# Editing a minibinder against a DUF465 protein

The target is a bacterial DUF465 domain-containing protein, and the binder is an 80-residue helical minibinder. All structures here are models, and every statement about binding comes from calculation, not measurement.

Target sequence: MDQRERELMEKYAPQDEELRTLQGEHALYGKQLEKLESKPYRTPAEDMQVKQLKKQKLEAKTKLVAILERYAREA

Starting binder: GPSERDVRLVAAVIRRNRFNPDEIDRILEALERRGVSPEGLASVRRLLSSPDSEIERRARELARDGATFRALLDVLIEMD

In silico complex, binder last:
Amino acid sequence: MDQRERELMEKYAPQDEELRTLQGEHALYGKQLEKLESKPYRTPAEDMQVKQLKKQKLEAKTKLVAILERYAREA
Amino acid sequence: GPSERDVRLVAAVIRRNRFNPDEIDRILEALERRGVSPEGLASVRRLLSSPDSEIERRARELARDGATFRALLDVLIEMD
């Protein structure tokens, strides 16, 4: 998340539940990824899980940014 | 084949990033390493260069080539 996105989150997240929910999901997926990616070796099932988590994290990020961009346009 | 959800995700990523020419070349190189055909690479370049109004339509068109679309989605996921 770049500096502009971080500033918008700080400004609008206190008043927008959807932003807070997406931020929490994005952080959760990141923590789960960190745990899996810290392992020296992963099973094929764990490699699939890493791919799925990266996709879910990306989905949460795109939704967050779309909401933030809407706020920026309306300001 | 690729889902509508995946089409919208790819479109959203492209719209958000507005990849510059160097970034487009890197994406195409990654796709080439994944075995994407010259025709597929041309279609992806066209999509990545699209104005915002065409991105979703062209992403949906690209999705008809499931292998190329899946390769693109994988590259975008790994980049983020």
């Amino acid at each position: 998340m770049d500096q502009r996105e971080r500033e918008l989150m700080e400004k609008y997240a206190p008043q927008d539940e959807e932003l807070r929910t997406l931020q929490g999901e994005h952080a959760l997926y990141g923590k789960q990824l960190e745990k899996l990616e810290s392992k020296p070796y992963r099973t094929p099932a764990e490699d699939m899980q890493v791919k799925q988590l990266k996709k879910q994290k990306l989905e949460a990020k795109t939704k967050l940014v779309a909401i933030l961009e809407r706020y920026a346009r309306e300001a | 084949g690729p889902s509508e959800r995946d089409v919208r995700l790819v479109a959203a990523v492209i719209r958000r990033n507005r990849f510059n020419p160097d970034e487009i070349d890197r994406i195409l190189e990654a796709l080439e390493r994944r075995g994407v055909s010259p025709e597929g690479l041309a279609s992806v370049r066209r999509l990545l260069s699209s104005p915002d109004s065409e991105i979703e339509r062209r992403a949906r068109e690209l999705a008809r080539d499931g292998a190329t679309f899946r390769a693109l989605l994988d590259v975008l996921i790994e980049m983020d």

The binder lays helices 1 and 5 against a helical stretch of the target. From helix 1, R5 forms a salt bridge with target E59. D6 forms one with target K55, though it also lies near the similarly charged E59. Binder L9 rests against target K55, L58 and E59, A12 against T62, and V13 against L58. Binder R16 lies on target V65, close to the positive charge of K61.

From helix 5, D74 pairs with target K51, and I77 leans on target K54 and K55. The binder's terminal residue, D80, touches target L58. Each variant below is made from the best design so far and compared with it.

## I14V

Swapping I14 for valine leaves predicted binding essentially unchanged. Although this position is in helix 1, neither side chain makes a steady contact with the target, so the lost methyl group probably matters little. The starting design stays in place.

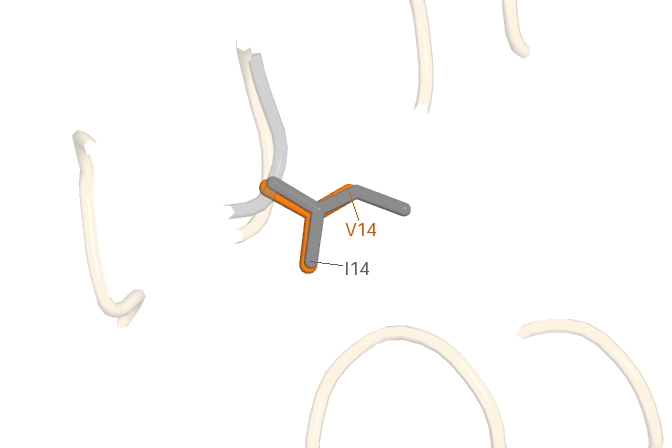
Close-up of I14V, with the old side chain gray and the new one orange; target residues, blue in these views, are too distant to appear here. In every panel, a dashed line is a polar contact in that particular model; a bond that most other predictions lack is treated as absent in the text.

## L9M

With L9M, computed binding goes down. Leucine sits in the middle of the helix 1 contact, against target K55, L58 and E59, whereas the methionine variant cannot be placed on the target with confidence. Methionine is also hydrophobic, but it is unbranched and more flexible, which suggests that leucine's shape matters here. L9 stays.

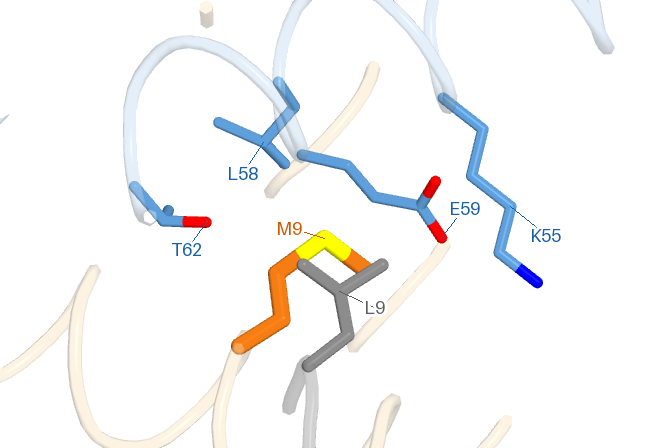
L9M beside target K55, L58, E59 and T62.

## R5Q

Predicted binding is about the same after R5Q. The arginine's salt bridge to target E59 becomes a hydrogen bond from glutamine, and binder L9 gains a contact with target T62. A neutral polar partner appears to serve E59 adequately, but with no clear gain the swap is not kept.

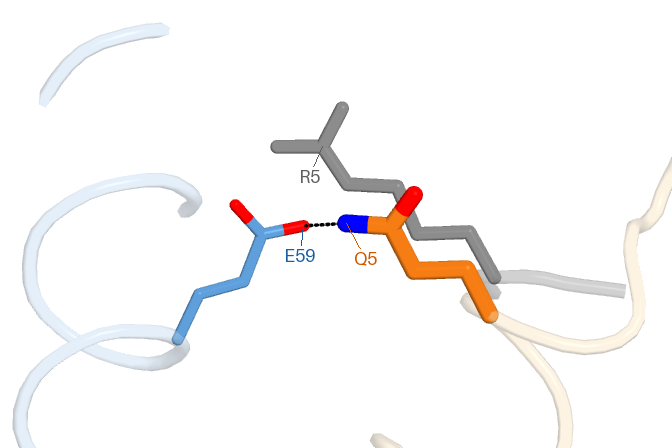
R5Q beside target E59.

## D80K

D80K is predicted to diminish binding. The aspartate touches target L58, while the lysine variant has no reliable modelled placement. Target K54 and K61 are nearby, so an added positive charge may be repelled. The swap is dropped.

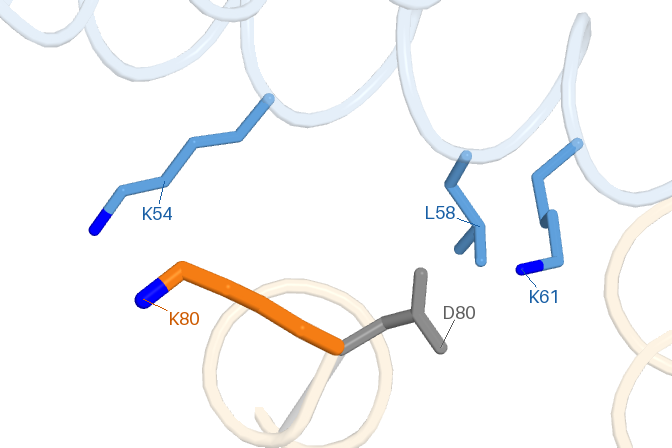
D80K with target K54, L58 and K61.

## I77Y

Predicted binding is much weaker with I77Y. Isoleucine in helix 5 lies against target K54 and K55, whose long carbon stems can offer a hydrophobic surface despite their charged tips. With tyrosine, the modelled complex becomes uncertain, perhaps because the ring is too bulky for this space. I77 is retained.

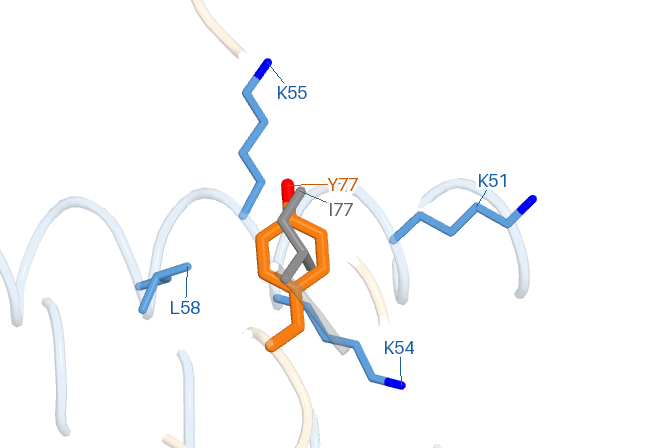
I77Y among target K51, K54, K55 and L58.

## R16Y and D80N

Together, R16Y and D80N are predicted to boost binding. Arginine at 16 touches target V65 but carries its charge close to K61. Tyrosine removes that likely repulsion and spreads across target V65, A66 and E69. Asparagine at 80 keeps the aspartate's contact with target L58.

The contacts change more visibly at 16, but neither swap is tested alone, so the gain belongs to the pair. This variant becomes the best design so far.

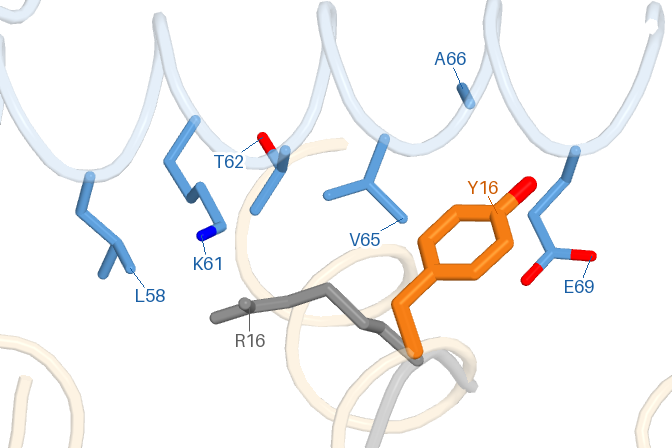
R16Y with target L58, K61, T62, V65, A66 and E69.

## Y16N and I77E

Computed binding goes down sharply when Y16N is combined with I77E. The tyrosine's contacts with target V65, A66 and E69 and the isoleucine's with K54 and K55 give way to a model with no dependable arrangement.

Glutamate might look like a natural partner for lysines, but it sacrifices a hydrophobic side chain, and asparagine may be too short to replace the ring. Either could be responsible, and both are discarded.

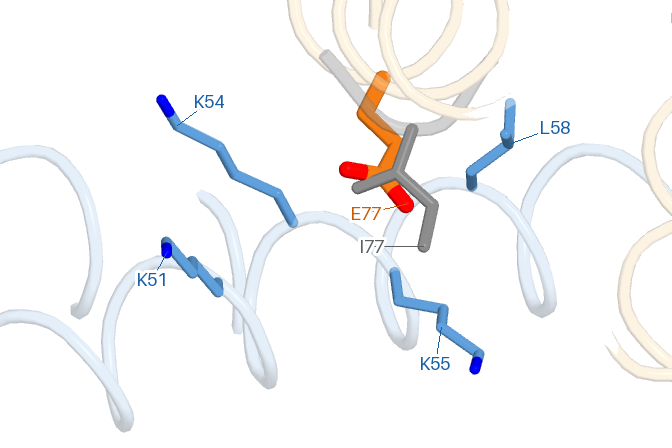
I77E among target K51, K54, K55 and L58.

## L76F

Predicted binding is improved by L76F. This helix 5 position only grazes target L58, whether it holds leucine or phenylalanine, so the contacts do not explain the gain. The ring might help settle the binder's own helices, though that is conjecture. F76 joins Y16 and N80 in the best design so far.

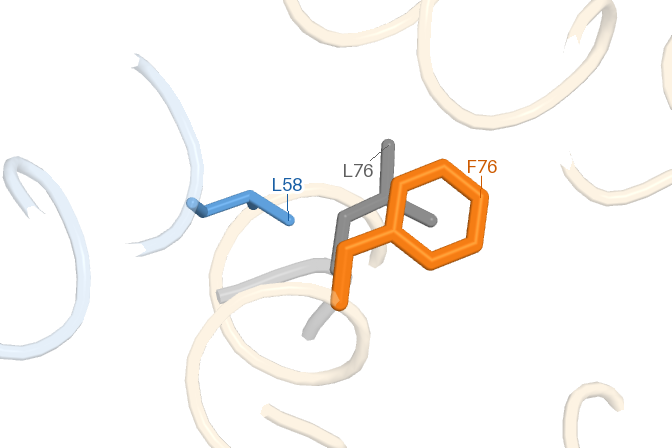
L76F near target L58.

## R5Y and L9H

The pair R5Y and L9H makes predicted binding far weaker. Before the swaps, R5 bridges to target E59, and L9 nestles against target K55, L58, E59 and T62. Afterwards, no trustworthy complex emerges.

Tyrosine cannot form a salt bridge, and histidine puts a polar ring into a hydrophobic contact. The earlier L9M result makes position 9 a plausible culprit, but the two effects cannot be separated. Neither swap is kept.

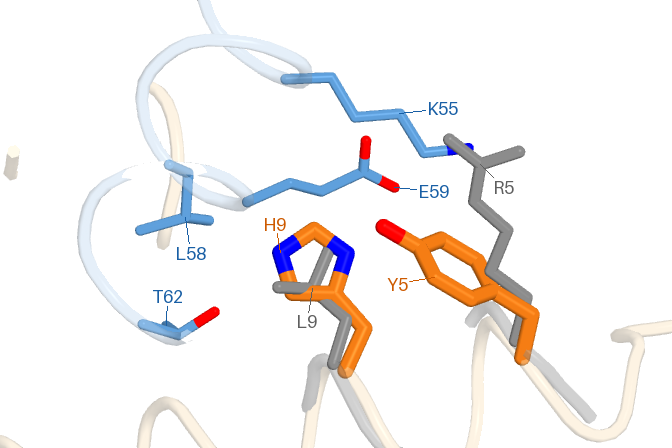
L9H and R5Y, overlaid on the earlier design's pose, with target K55, L58, E59 and T62.

## F76A and I77P

With F76A and I77P, predicted binding is greatly reduced. F76 lightly brushes target L58 and I77 rests on K54 and K55, but the variant's position on the target is uncertain. Alanine removes the ring, while proline lacks the backbone NH needed for helical hydrogen bonding and may distort the end of helix 5. The individual contributions are unknown, and both swaps are rejected.

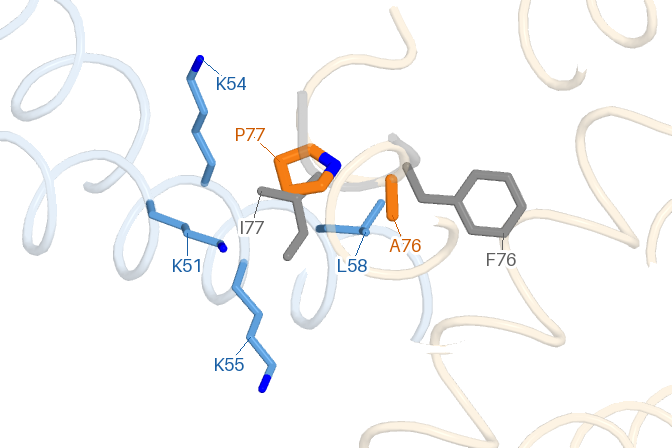
I77P and F76A, overlaid on the earlier design's pose, with target K51, K54, K55 and L58.

## A12G and V13T

Computed binding goes down with A12G and V13T. Alanine's contact with target T62 becomes marginal with glycine. Valine sits against target L58, whereas threonine only skims L58 and T62. Binder L9 also loses its contact with T62.

Elsewhere, binder R18 gains a salt bridge to target E69, and N80 a hydrogen bond to the backbone of target K54. These polar additions apparently fail to offset looser packing at the centre, and glycine may also destabilize the helix. A12 and V13 stay.

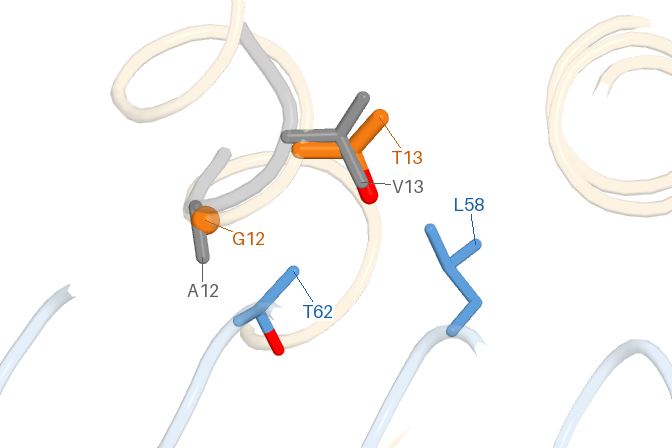
V13T and A12G facing target L58 and T62.

## Y16Q

Y16Q makes predicted binding much stronger. Tyrosine lies across target V65, A66 and E69. Glutamine keeps the V65 contact, settles against T62 and forms a hydrogen bond to the T62 backbone. An unfavorable approach between binder R15 and target R73 also disappears.

Glutamine seems to combine the neutrality that arginine lacks with a well-placed amide, which may be worth more than the ring's broad surface. Asparagine has the same amide on a shorter stem, but appears only alongside I77E, so its own effect is unknown. The best design so far now carries Q16, F76 and N80.

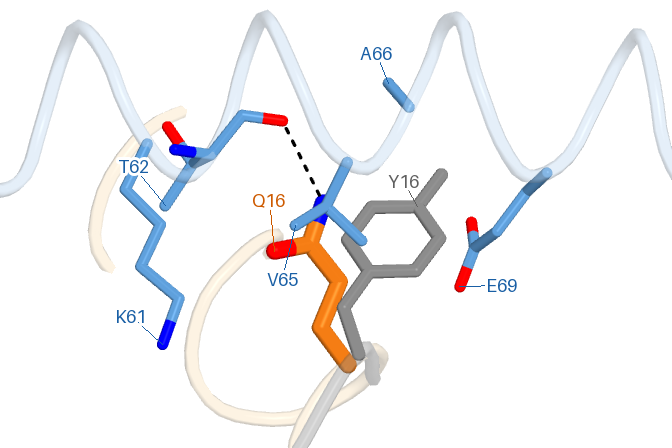
Y16Q with target K61, T62, V65, A66 and E69.

## S50A

Predicted binding is unchanged, or nearly so, by S50A. This binder loop position has no lasting contact with the target as serine or alanine, so the hydroxyl has no interface partner to lose. The swap is not adopted.

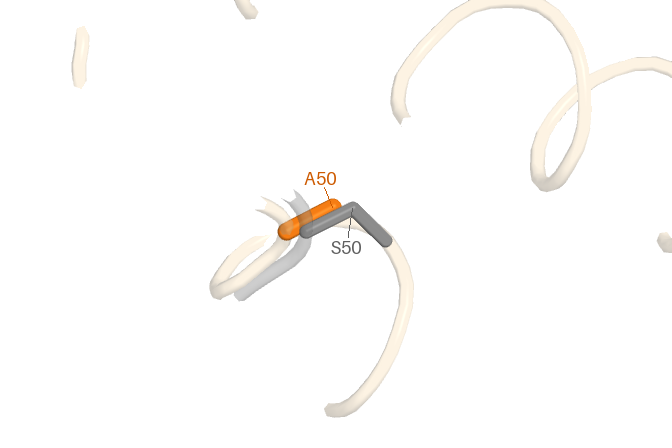
S50A, with no target residue near enough to show.

## E29D and T68A

Making E29D and T68A together barely moves computed binding. The first shortens an acidic side chain in helix 2, and the second trims a polar one in helix 5. Neither position engages the target steadily before or after, and neither swap is carried forward.

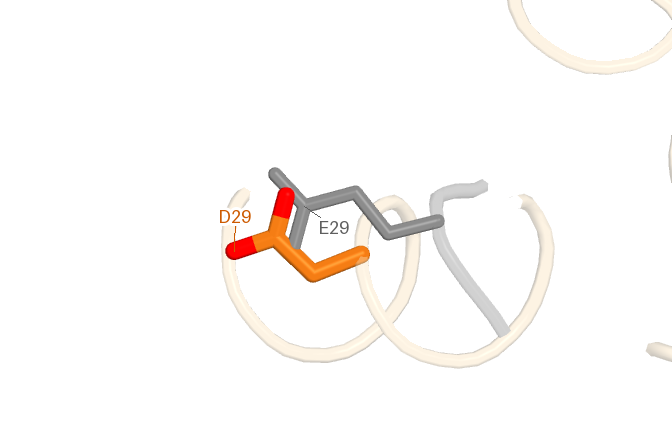
E29D, with no target residue close enough to draw.

## L47V

L47V leaves predicted binding about level. Neither leucine nor valine at this helix 3 position makes a stable target contact, and any change in the binder's own packing seems not to reach the interface. L47 remains.

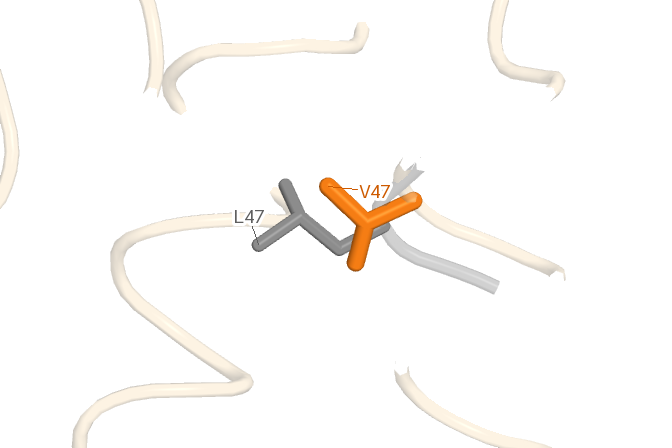
L47V, with no target residue within drawing range.

## E32A

After E32A, computed binding holds roughly steady. The swap removes a negative charge from helix 2, but neither residue has a consistent partner on the target. E32 is left as it is.

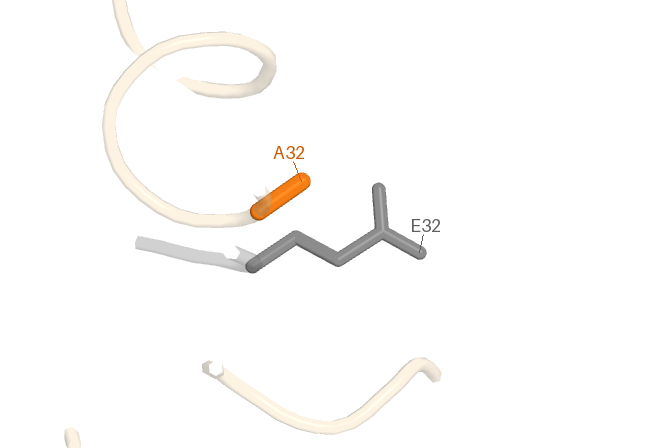
E32A, with no target residue nearby to display.

## D6P

D6P is predicted to diminish binding severely. Aspartate forms a salt bridge with target K55 while lying near E59. With proline, the binder adopts a different pose, in which position 6 only glances off target E25 and Y29. Losing the bridge, straining helix 1, or both could account for the move. D6 is kept.

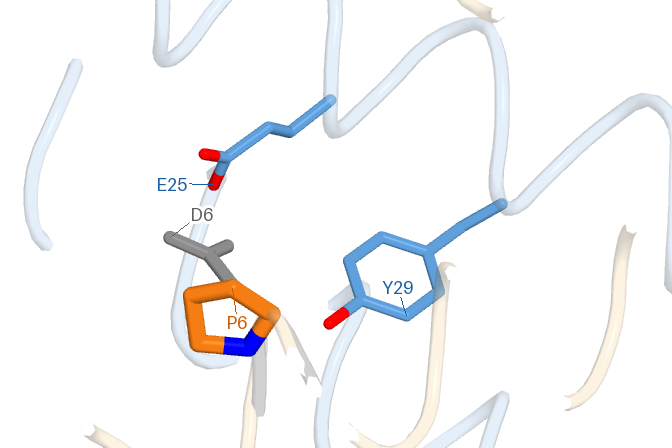
D6P near target E25 and Y29, with the old binder overlaid on the new pose.

## The resulting design

The best design overall is the Y16Q variant, which differs from the start by R16Q, L76F and D80N.

Final binder: GPSERDVRLVAAVIRQNRFNPDEIDRILEALERRGVSPEGLASVRRLLSSPDSEIERRARELARDGATFRALLDVFIEMN

Its predicted binding is far stronger than the starting design's, and its interface is modelled with confidence. The original salt bridges and central packing persist. The model also shows binder E78 bridging to target K54, and binder R70 near the like charge of target K55, though neither binder residue is edited.

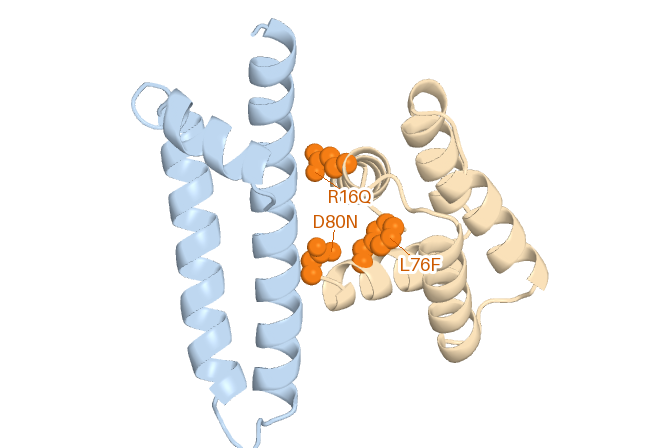
The whole final complex, with the target pale blue, the binder pale orange and the side chains that differ from the start as orange spheres.

## What this target wants from a binder

The predictions favor close hydrophobic packing around target L58, T62 and the stems of K54 and K55, supplied by binder L9, A12, V13 and I77. At 16 they favor glutamine, which reaches the target's T62 backbone without bringing a positive charge near K61. Phenylalanine is preferred over leucine at 76, for reasons the contacts leave open. Asparagine is compatible with position 80, though its separate benefit is untested.

Around this centre, the models pair binder D6, D74 and E78 with target K55, K51 and K54. Target E59 accepts either arginine or glutamine at binder position 5.

The predictions argue against methionine at 9, tyrosine at 77, lysine at 80 and proline at 6. Evidence from paired swaps also cautions against polar residues at 9, 13 and 77, glycine at 12 and proline at 77. The swaps tried at positions without target contact leave predicted binding about where it is.